Editing a minibinder for a Mycoplasma DNA polymerase

The target is DNA-directed DNA polymerase from Mycoplasma struthionis.

Target sequence: MPSDLTILTKEIDKMLLLNNEIDKKAIENNNFFRSSNVEFALQDALLKKQSKAILIKKIKEQVDLGNPIIKIFSQINNIFIQAKKIAILKNYYSNEDISKKLNMHIYRLSLFIDFVKKTSIAKINELIKKMTEIDIDFKRGYISEEILLNKVTLELIK

Starting binder: SSKENLELFELILEFFKSLGGNNEEVEKLLKKFEKKFKSLPEPSEEQVIDFAESFFEALYKKKKQ

Predicted structure:
Amino acid sequence: MPSDLTILTKEIDKMLLLNNEIDKKAIENNNFFRSSNVEFALQDALLKKQSKAILIKKIKEQVDLGNPIIKIFSQINNIFIQAKKIAILKNYYSNEDISKKLNMHIYRLSLFIDFVKKTSIAKINELIKKMTEIDIDFKRGYISEEILLNKVTLELIK
Amino acid sequence: SSKENLELFELILEFFKSLGGNNEEVEKLLKKFEKKFKSLPEPSEEQVIDFAESFFEALYKKKKQ
């Protein structure tokens, strides 16, 4: 029991560190009106499981407005990492406590909770693994940014 | 519906084309896959996704070279 809580706390700390790094880089790179509006639209489409066509259109909107592909990828990846983190925390904490721990508005937390229920933790884990593989291929120079975004988009609509 | 699935296919291909730029080999591959897709009778959404994945895999091989 104590070792289980210690292991869980370490996993949560690792996930919080990773999420904080991704969020910080995305915010610091661009503080434009277009970034906030199109970021919410894409995240909303993902969390609400809107149609595949809407999802593609929201990704294309960010590309057309000049948002860097790496930032678009970071937004998408962060959604799945946050969803996994929330799925774990739900086993131990109330929604109000999770909202405070993650500094996340209670409404947005509810979107993540609904997303986890509709998608399953197994599918979320699969998507995180796929996004990690794509990221590694890109950082090693095996694929271009354009191929990265196309692979990510395909994994999202599958 | 078959119409919605055709529209989804066209949206996917337009998105991939917009990312690929002005590459003649990409355009040739696009035309080949568009011809194959339009020969399909009443494609399902799953067939649209499978076909788009096949196109992307072909594109990835060419870009990697």
């Amino acid at each position: 029991m104590p070792s289980d809580l210690t292991i869980l706390t370490k996993e949560i700390d690792k996930m919080l560190l990773l999420n904080n790094e991704i969020d910080k880089k995305a915010i610091e790179n661009n503080n434009f009106f277009r970034s906030s509006n199109v970021e919410f639209a894409l995240q909303d489409a993902l969390l609400k499981k809107q149609s595949k066509a809407i999802l593609i259109k929201k990704i294309k909107e960010q590309v057309d407005l000049g948002n860097p592909i790496i930032k678009i990828f970071s937004q998408i990846n962060n959604i799945f990492i946050q969803a996994k983190k929330i799925a774990i925390l739900k086993n131990y904490y109330s929604n109000e406590d999770i909202s405070k721990k993650l500094n996340m508005h209670i409404y947005r937390l509810s979107l993540f909770i609904d997303f986890v229920k509709k998608t399953s933790i197994a599918k979320i884990n699969e998507l995180i693994k796929k996004m990690t593989e794509i990221d590694i291929d890109f950082k090693r120079g095996y694929i271009s940014e354009e191929i990265l975004l196309n692979k990510v988009t395909l994994e999202l609509i599958k | 519906s078959s119409k919605e699935n055709l529209e989804l296919f066209e949206l996917i291909l337009e998105f991939f084309k917009s990312l690929g730029g002005n590459n003649e080999e990409v355009e040739k591959l696009l035309k080949k896959f568009e011809k194959k897709f339009k020969s399909l009778p009443e494609p399902s959404e799953e067939q649209v996704i499978d076909f788009a994945e096949s196109f992307f895999e072909a594109l990835y091989k060419k870009k990697k070279q």

Every structure and binding outcome here is computed rather than measured.

The binder's Phe56 rests against target Asn150, Lys151 and Leu154. What follows from editing phenylalanine 56 to alanine?

Result: The candidate ranks level with the starting design, which remains the incumbent. Ala56 only grazes target Lys151 and Leu154, while binder Ala52 settles against Leu154. The ring appears dispensable.

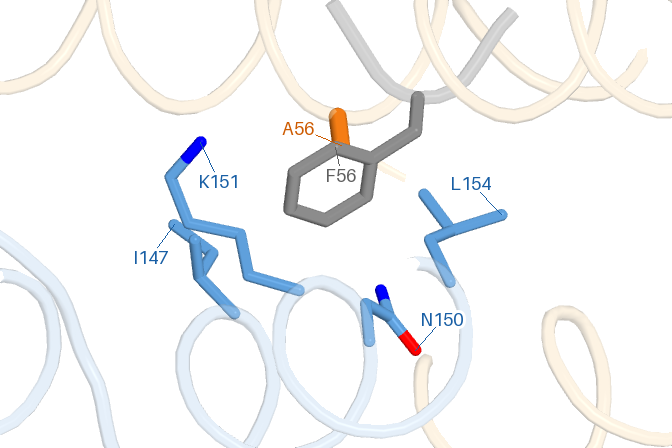
Phenylalanine 56 to alanine near target Asn150, Lys151 and Leu154, with the old side chain gray, the new one orange and target residues blue. In every panel, a dashed line is a polar contact in that particular model; the text counts only contacts that most of the models share.

Binder Glu53 touches target Leu154 and forms a salt bridge with Lys158. How does glutamate 53 to glutamine fare?

Result: Predicted binding is about unchanged, and the edit is dropped. Neutral Gln53 loses the bridge and only brushes both residues, suggesting that this charge pair adds little.

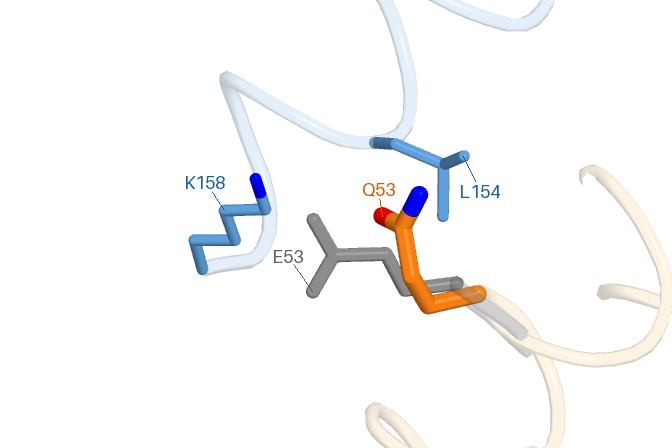
Glutamate 53 to glutamine, beside target Leu154 and Lys158.

In the binder's first helix, Leu11 meets target Ala53, Ile56 and Lys57, and Leu19 meets Glu146, Leu149 and Asn150. What about leucine 11 to histidine with leucine 19 to lysine?

Result: The pair is predicted to weaken binding greatly and is discarded. No reliable bound structure emerges. Polar groups may suit these partly hydrophobic sites poorly, but either edit could be responsible.

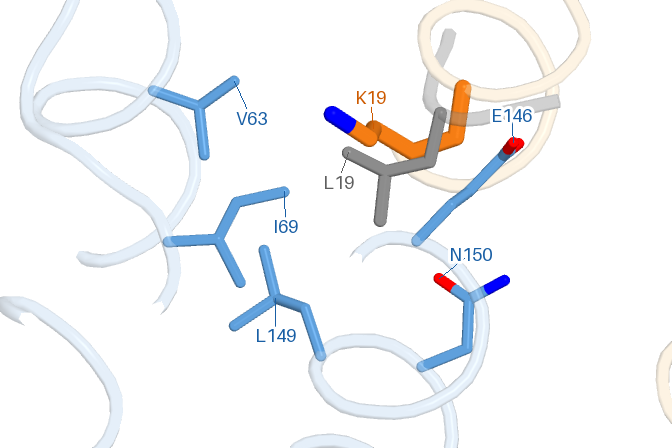
Leucine 19 to lysine, among target Val63, Ile69, Glu146 and Leu149.

Binder Phe16 lies against target Asn150, which Leu19 also touches. How does phenylalanine 16 to asparagine with leucine 19 to arginine compare?

Result: This candidate ranks worse and is set aside, its placement uncertain. A positive charge at 19 may be costly despite nearby target Glu146, although losing the ring at 16 could also explain it.

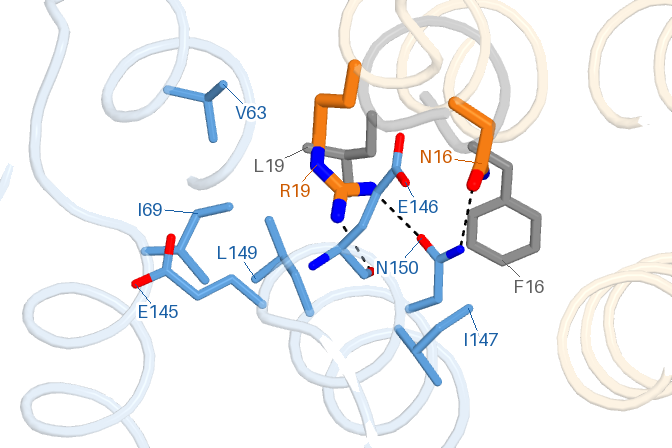
Phenylalanine 16 to asparagine and leucine 19 to arginine, near target Glu146, Leu149 and Asn150.

In the binder's third helix, Ala52 grazes target Leu154, and Phe56 covers Asn150, Lys151 and Leu154. What comes of alanine 52 to valine with phenylalanine 56 to glutamine?

Result: The computed effect is roughly neutral, so the incumbent stays. Val52 packs against target Leu154, and Gln56 hydrogen bonds to Lys151 and the Asn150 backbone. Binder Ile49 loses contacts, perhaps offsetting these gains.

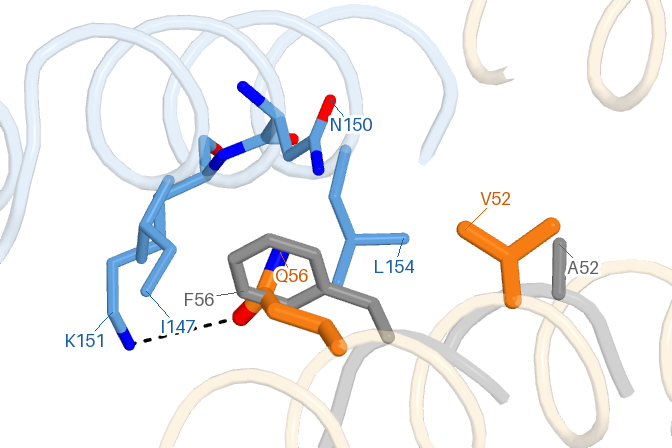
Alanine 52 to valine and phenylalanine 56 to glutamine, beside target Asn150, Lys151 and Leu154.

Binder Leu11 faces target Ala53, Ile56 and Lys57, while Ala52 just reaches Leu154. What does leucine 11 to phenylalanine with alanine 52 to isoleucine do?

Result: These edits are expected to hurt badly, and neither is kept. The model cannot place the binder confidently. Both add bulk, so crowding at either site is plausible.

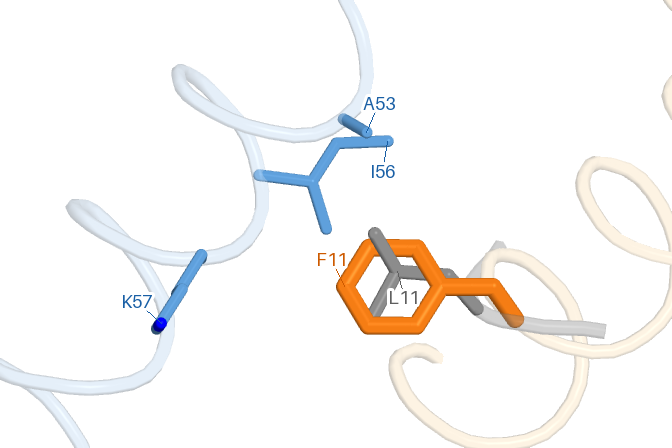
Leucine 11 to phenylalanine, facing target Ala53, Ile56 and Lys57.

Binder Phe15 sits among target Ile56, Ile59, Lys60, Leu149 and Thr153, and Tyr60 touches Ile143 and Ile147. How does phenylalanine 15 to valine with tyrosine 60 to tryptophan rank?

Result: It ranks worse and is dropped, with no dependable binding geometry. Valine may underfill the hydrophobic pocket and favors helices less, but tryptophan's contribution cannot be separated.

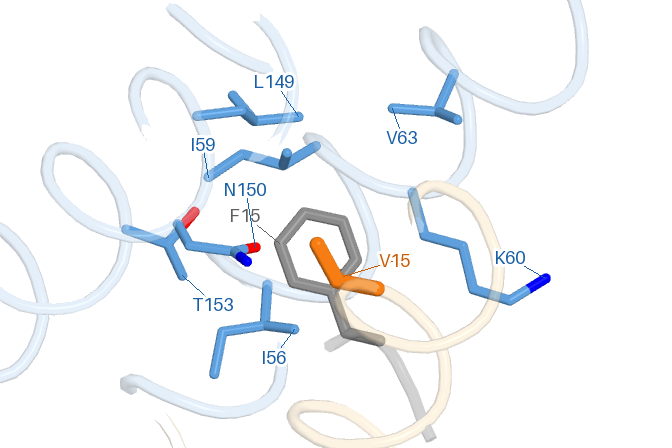
Phenylalanine 15 to valine, among target Ile56, Ile59, Leu149 and Thr153.

Binder Leu19 contacts target Glu146, Leu149 and Asn150, and Lys64 skims Tyr142. What follows from leucine 19 to histidine with lysine 64 to phenylalanine?

Result: Little change is predicted, and the incumbent holds. His19 lies against target Val63 and Leu149, and Phe64 against Tyr142 and Ile143. Position 19 apparently tolerates some polarity, unless the new phenylalanine masks a loss.

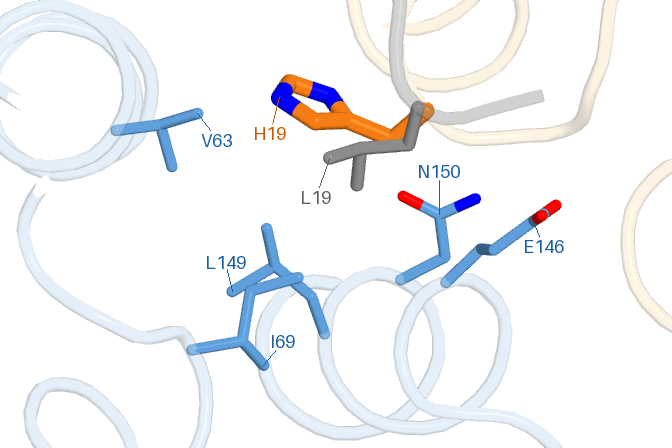
Leucine 19 to histidine, near target Val63, Glu146 and Leu149.

Binder Leu11 rests on target Ala53, Ile56 and Lys57. What happens with leucine 11 to isoleucine alone?

Result: The candidate ranks about the same and is not adopted. Ile11 keeps target Ala53 and Ile56 but loses Lys57. Similar size and hydrophobicity probably make the swap tolerable.

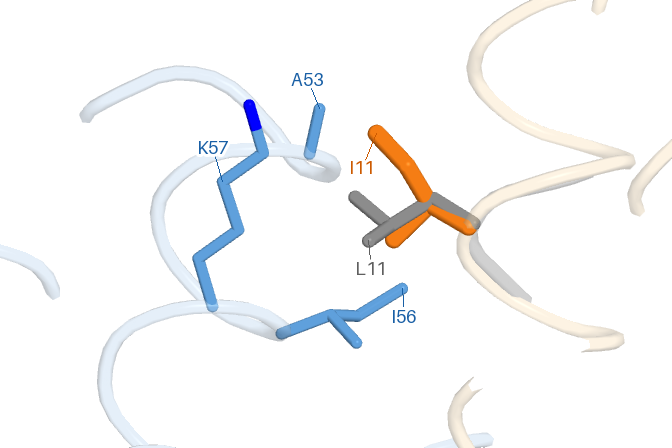
Leucine 11 to isoleucine, beside target Ala53, Ile56 and Lys57.

Binder Leu19 and Phe56 both touch target Asn150, the former also Glu146 and Leu149, the latter Lys151 and Leu154. How does leucine 19 to isoleucine with phenylalanine 56 to tyrosine fare?

Result: No real difference is computed, so neither edit is retained. Ile19 holds target Glu146 and Leu149, while Tyr56 meets Ile147 and Lys151. These conservative swaps seem to absorb a few lost contacts elsewhere.

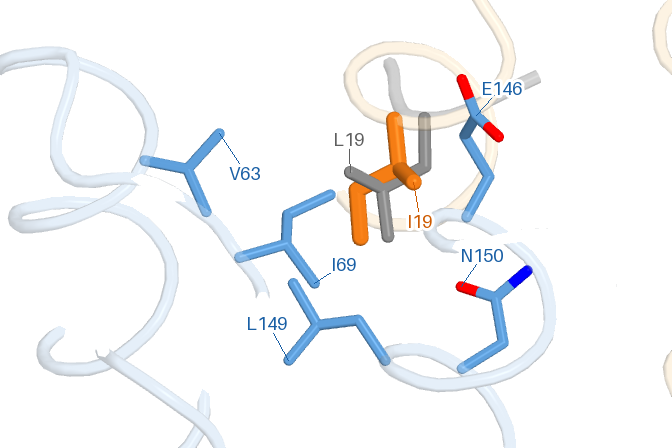
Leucine 19 to isoleucine, near target Glu146, Leu149 and Asn150.

Binder Leu8, early in the first helix, leans on target Lys52 and Ala53. What does leucine 8 to glycine do?

Result: It is computed to be strongly unfavorable and is discarded. The bound arrangement becomes uncertain. Glycine removes the side chain and adds backbone flexibility, which may loosen the helix.

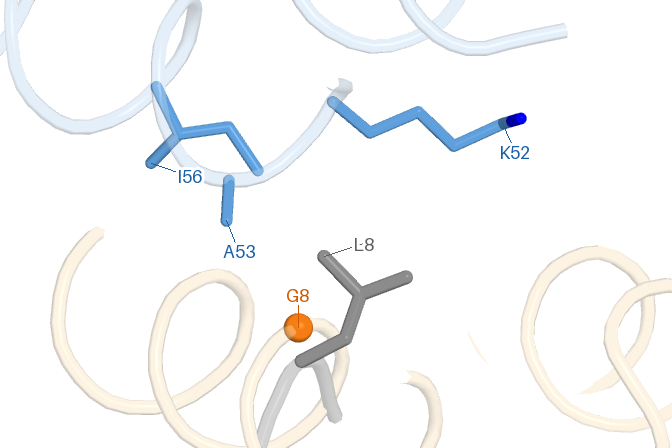
Leucine 8 to glycine, beside target Lys52, Ala53 and Ile56.

Binder Leu8 touches target Lys52 and Ala53, and Ile49 touches Lys52, Ile157 and Lys158. What about leucine 8 to phenylalanine with isoleucine 49 to leucine?

Result: The pair is expected to hurt and is not kept. Without a trustworthy model of the complex, crowding by the ring and a poorer fit at 49 both remain possible.

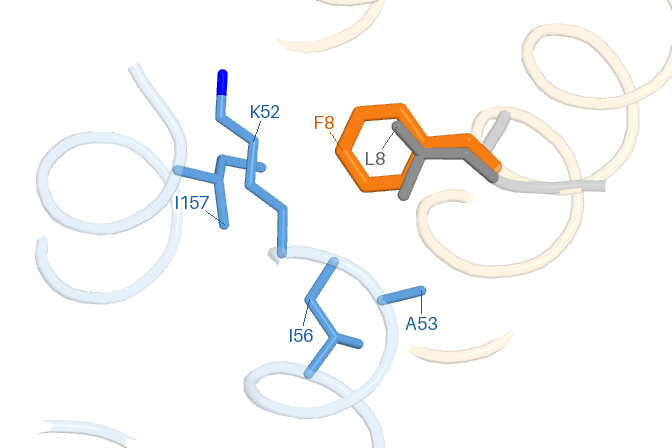
Leucine 8 to phenylalanine, near target Lys52, Ala53 and Ile157.

Binder Gly20, in the first helix, has no lasting contact with the target. How does glycine 20 to alanine compare?

Result: The edit is predicted to strengthen binding, and this candidate becomes the incumbent. Ala20 makes no stable contact either, and binder Ile49 loses target Lys52, so contacts do not explain the gain. Alanine may steady the helix.

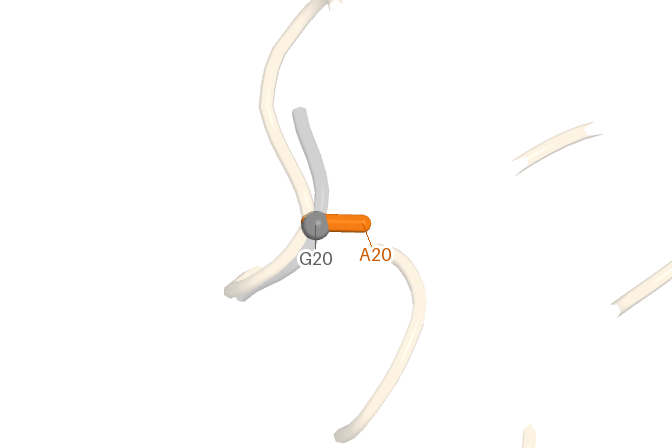
Glycine 20 to alanine, with no target residue close enough to draw.

Binder Phe15 occupies the pocket of target Ile56, Ile59, Lys60, Leu149 and Thr153, while Phe56 meets Asn150, Lys151 and Leu154. What comes of phenylalanine 15 to leucine with phenylalanine 56 to threonine?

Result: The candidate ranks far better, and both edits join Ala20 in the incumbent. Leu15 keeps the pocket contacts except Leu149, and Thr56 hydrogen bonds to target Asn150. Binder Glu14 now reaches target Lys60, Ser18 hydrogen bonds to Asp64, and Leu19 meets Ile69, though a few other contacts lapse. Smaller side chains may let the helices seat differently, but neither edit can be credited alone.

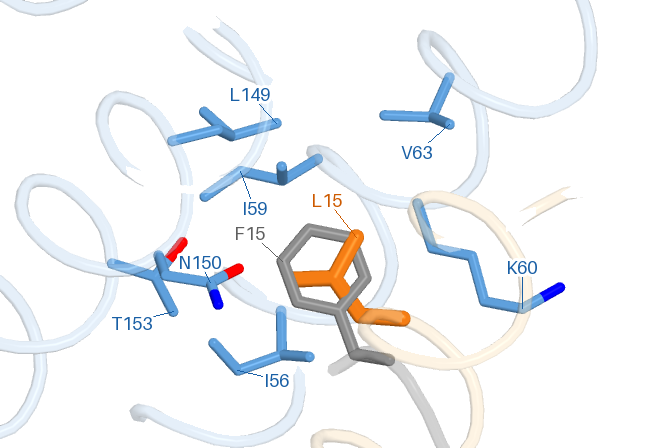
Phenylalanine 15 to leucine, among target Ile56, Ile59, Lys60 and Thr153.

Binder Leu11 contacts target Ala53, Ile56 and Lys57, and Leu15 contacts Ile56, Ile59, Lys60 and Thr153. How does leucine 11 to phenylalanine with leucine 15 to phenylalanine fare?

Result: A large weakening of binding is predicted, so the incumbent stands. Both rings keep the leucines' partners, but the recently gained contacts of binder Glu14, Ser18 and Leu19 vanish. The bulk may shift the first helix out of its seat.

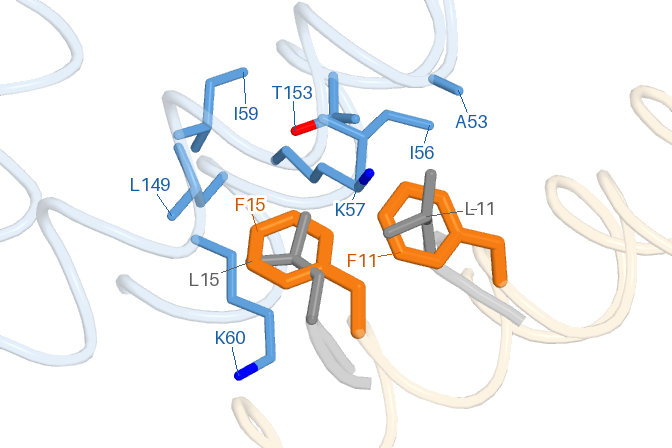
Leucines 11 and 15 to phenylalanine, against target Ala53, Ile56, Lys57 and Lys60.

Binder Leu11 still faces target Ala53, Ile56 and Lys57, while Lys64 now has no persistent partner. What follows from leucine 11 to alanine with lysine 64 to glutamine?

Result: The pair is computed to be favorable and enters the incumbent. Ala11 keeps the same neighbors, and Gln64 makes no lasting contact. Binder Ser18 gains target Lys60, while Glu53 loses its bridge to Lys158. Alanine may allow a closer approach, though its effect is not isolated.

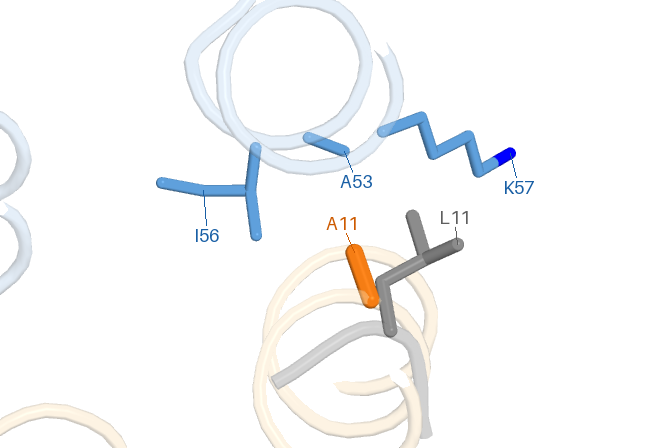
Leucine 11 to alanine, facing target Ala53, Ile56 and Lys57.

Binder Lys28, in the second helix, has no regular target contact, and Lys63 forms a salt bridge with target Glu146. What about lysine 28 to arginine with lysine 63 to serine?

Result: The ranking hardly moves, and both edits are dropped. Arg28 also finds no partner, and Ser63 only brushes target Ile147. This salt bridge also seems dispensable.

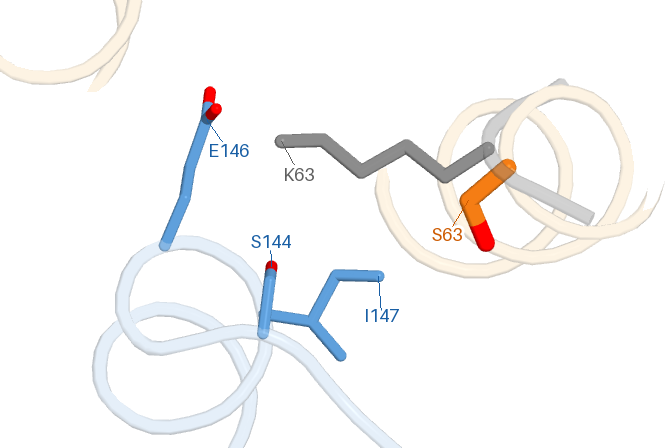
Lysine 63 to serine, near target Ser144, Glu146 and Ile147.

Binder Leu8 now leans only on target Lys52. What does leucine 8 to serine do?

Result: It is expected neither to help nor to hurt, and the incumbent stays. Ser8 just grazes target Lys52, Ala53 and Ile56. Glycine's earlier penalty may therefore reflect flexibility more than lost packing, although the surrounding design has changed.

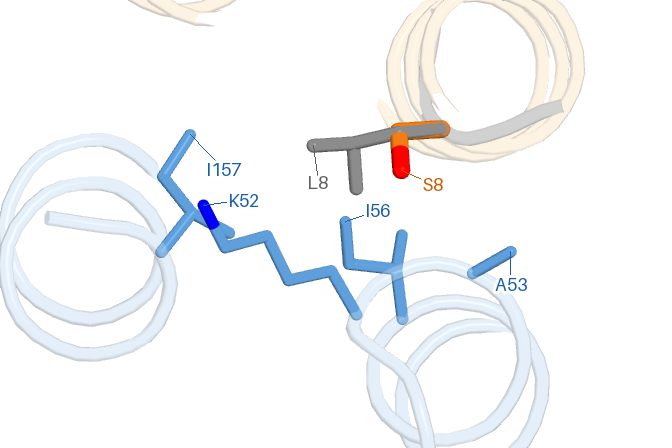
Leucine 8 to serine, beside target Lys52, Ala53 and Ile56.

The best design overall carries Ala11, Leu15, Ala20, Thr56 and Gln64. It ranks far better than the start, and its interface is confidently predicted.

Final binder: SSKENLELFEAILELFKSLAGNNEEVEKLLKKFEKKFKSLPEPSEEQVIDFAESFTEALYKKKQQ

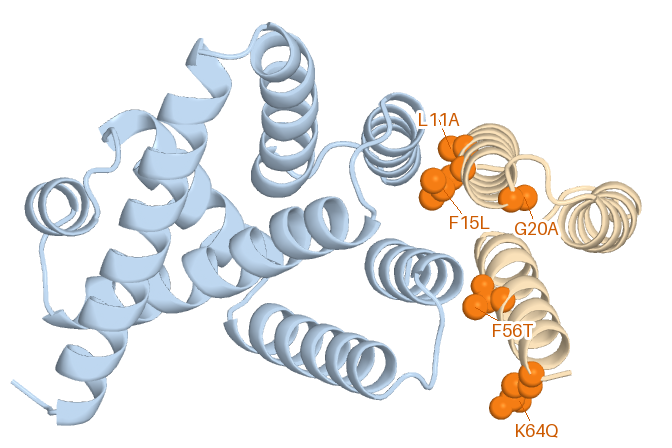
The final complex, with the target pale blue, the binder pale orange and the changed side chains as orange spheres.

Against this target, the predictions favor a first helix with compact nonpolar side chains: alanine at 11 against target Ala53 and Ile56, leucine at 15 against Ile56, Ile59 and Thr153, and leucine at 19 against Val63, Ile69 and Leu149. Binder Ser18 adds a hydrogen bond to target Asp64. On the third helix, the favored design sets Ile49 against target Ile157 and a small polar Thr56 against Asn150, while the salt bridges tested at 53 and 63 appear optional.

The predictions disfavor glycine at binder positions 8 and 20. With less certainty, since these came in pairs, they also argue against rings at 8 and 11, valine at 15, and lysine or arginine at 19.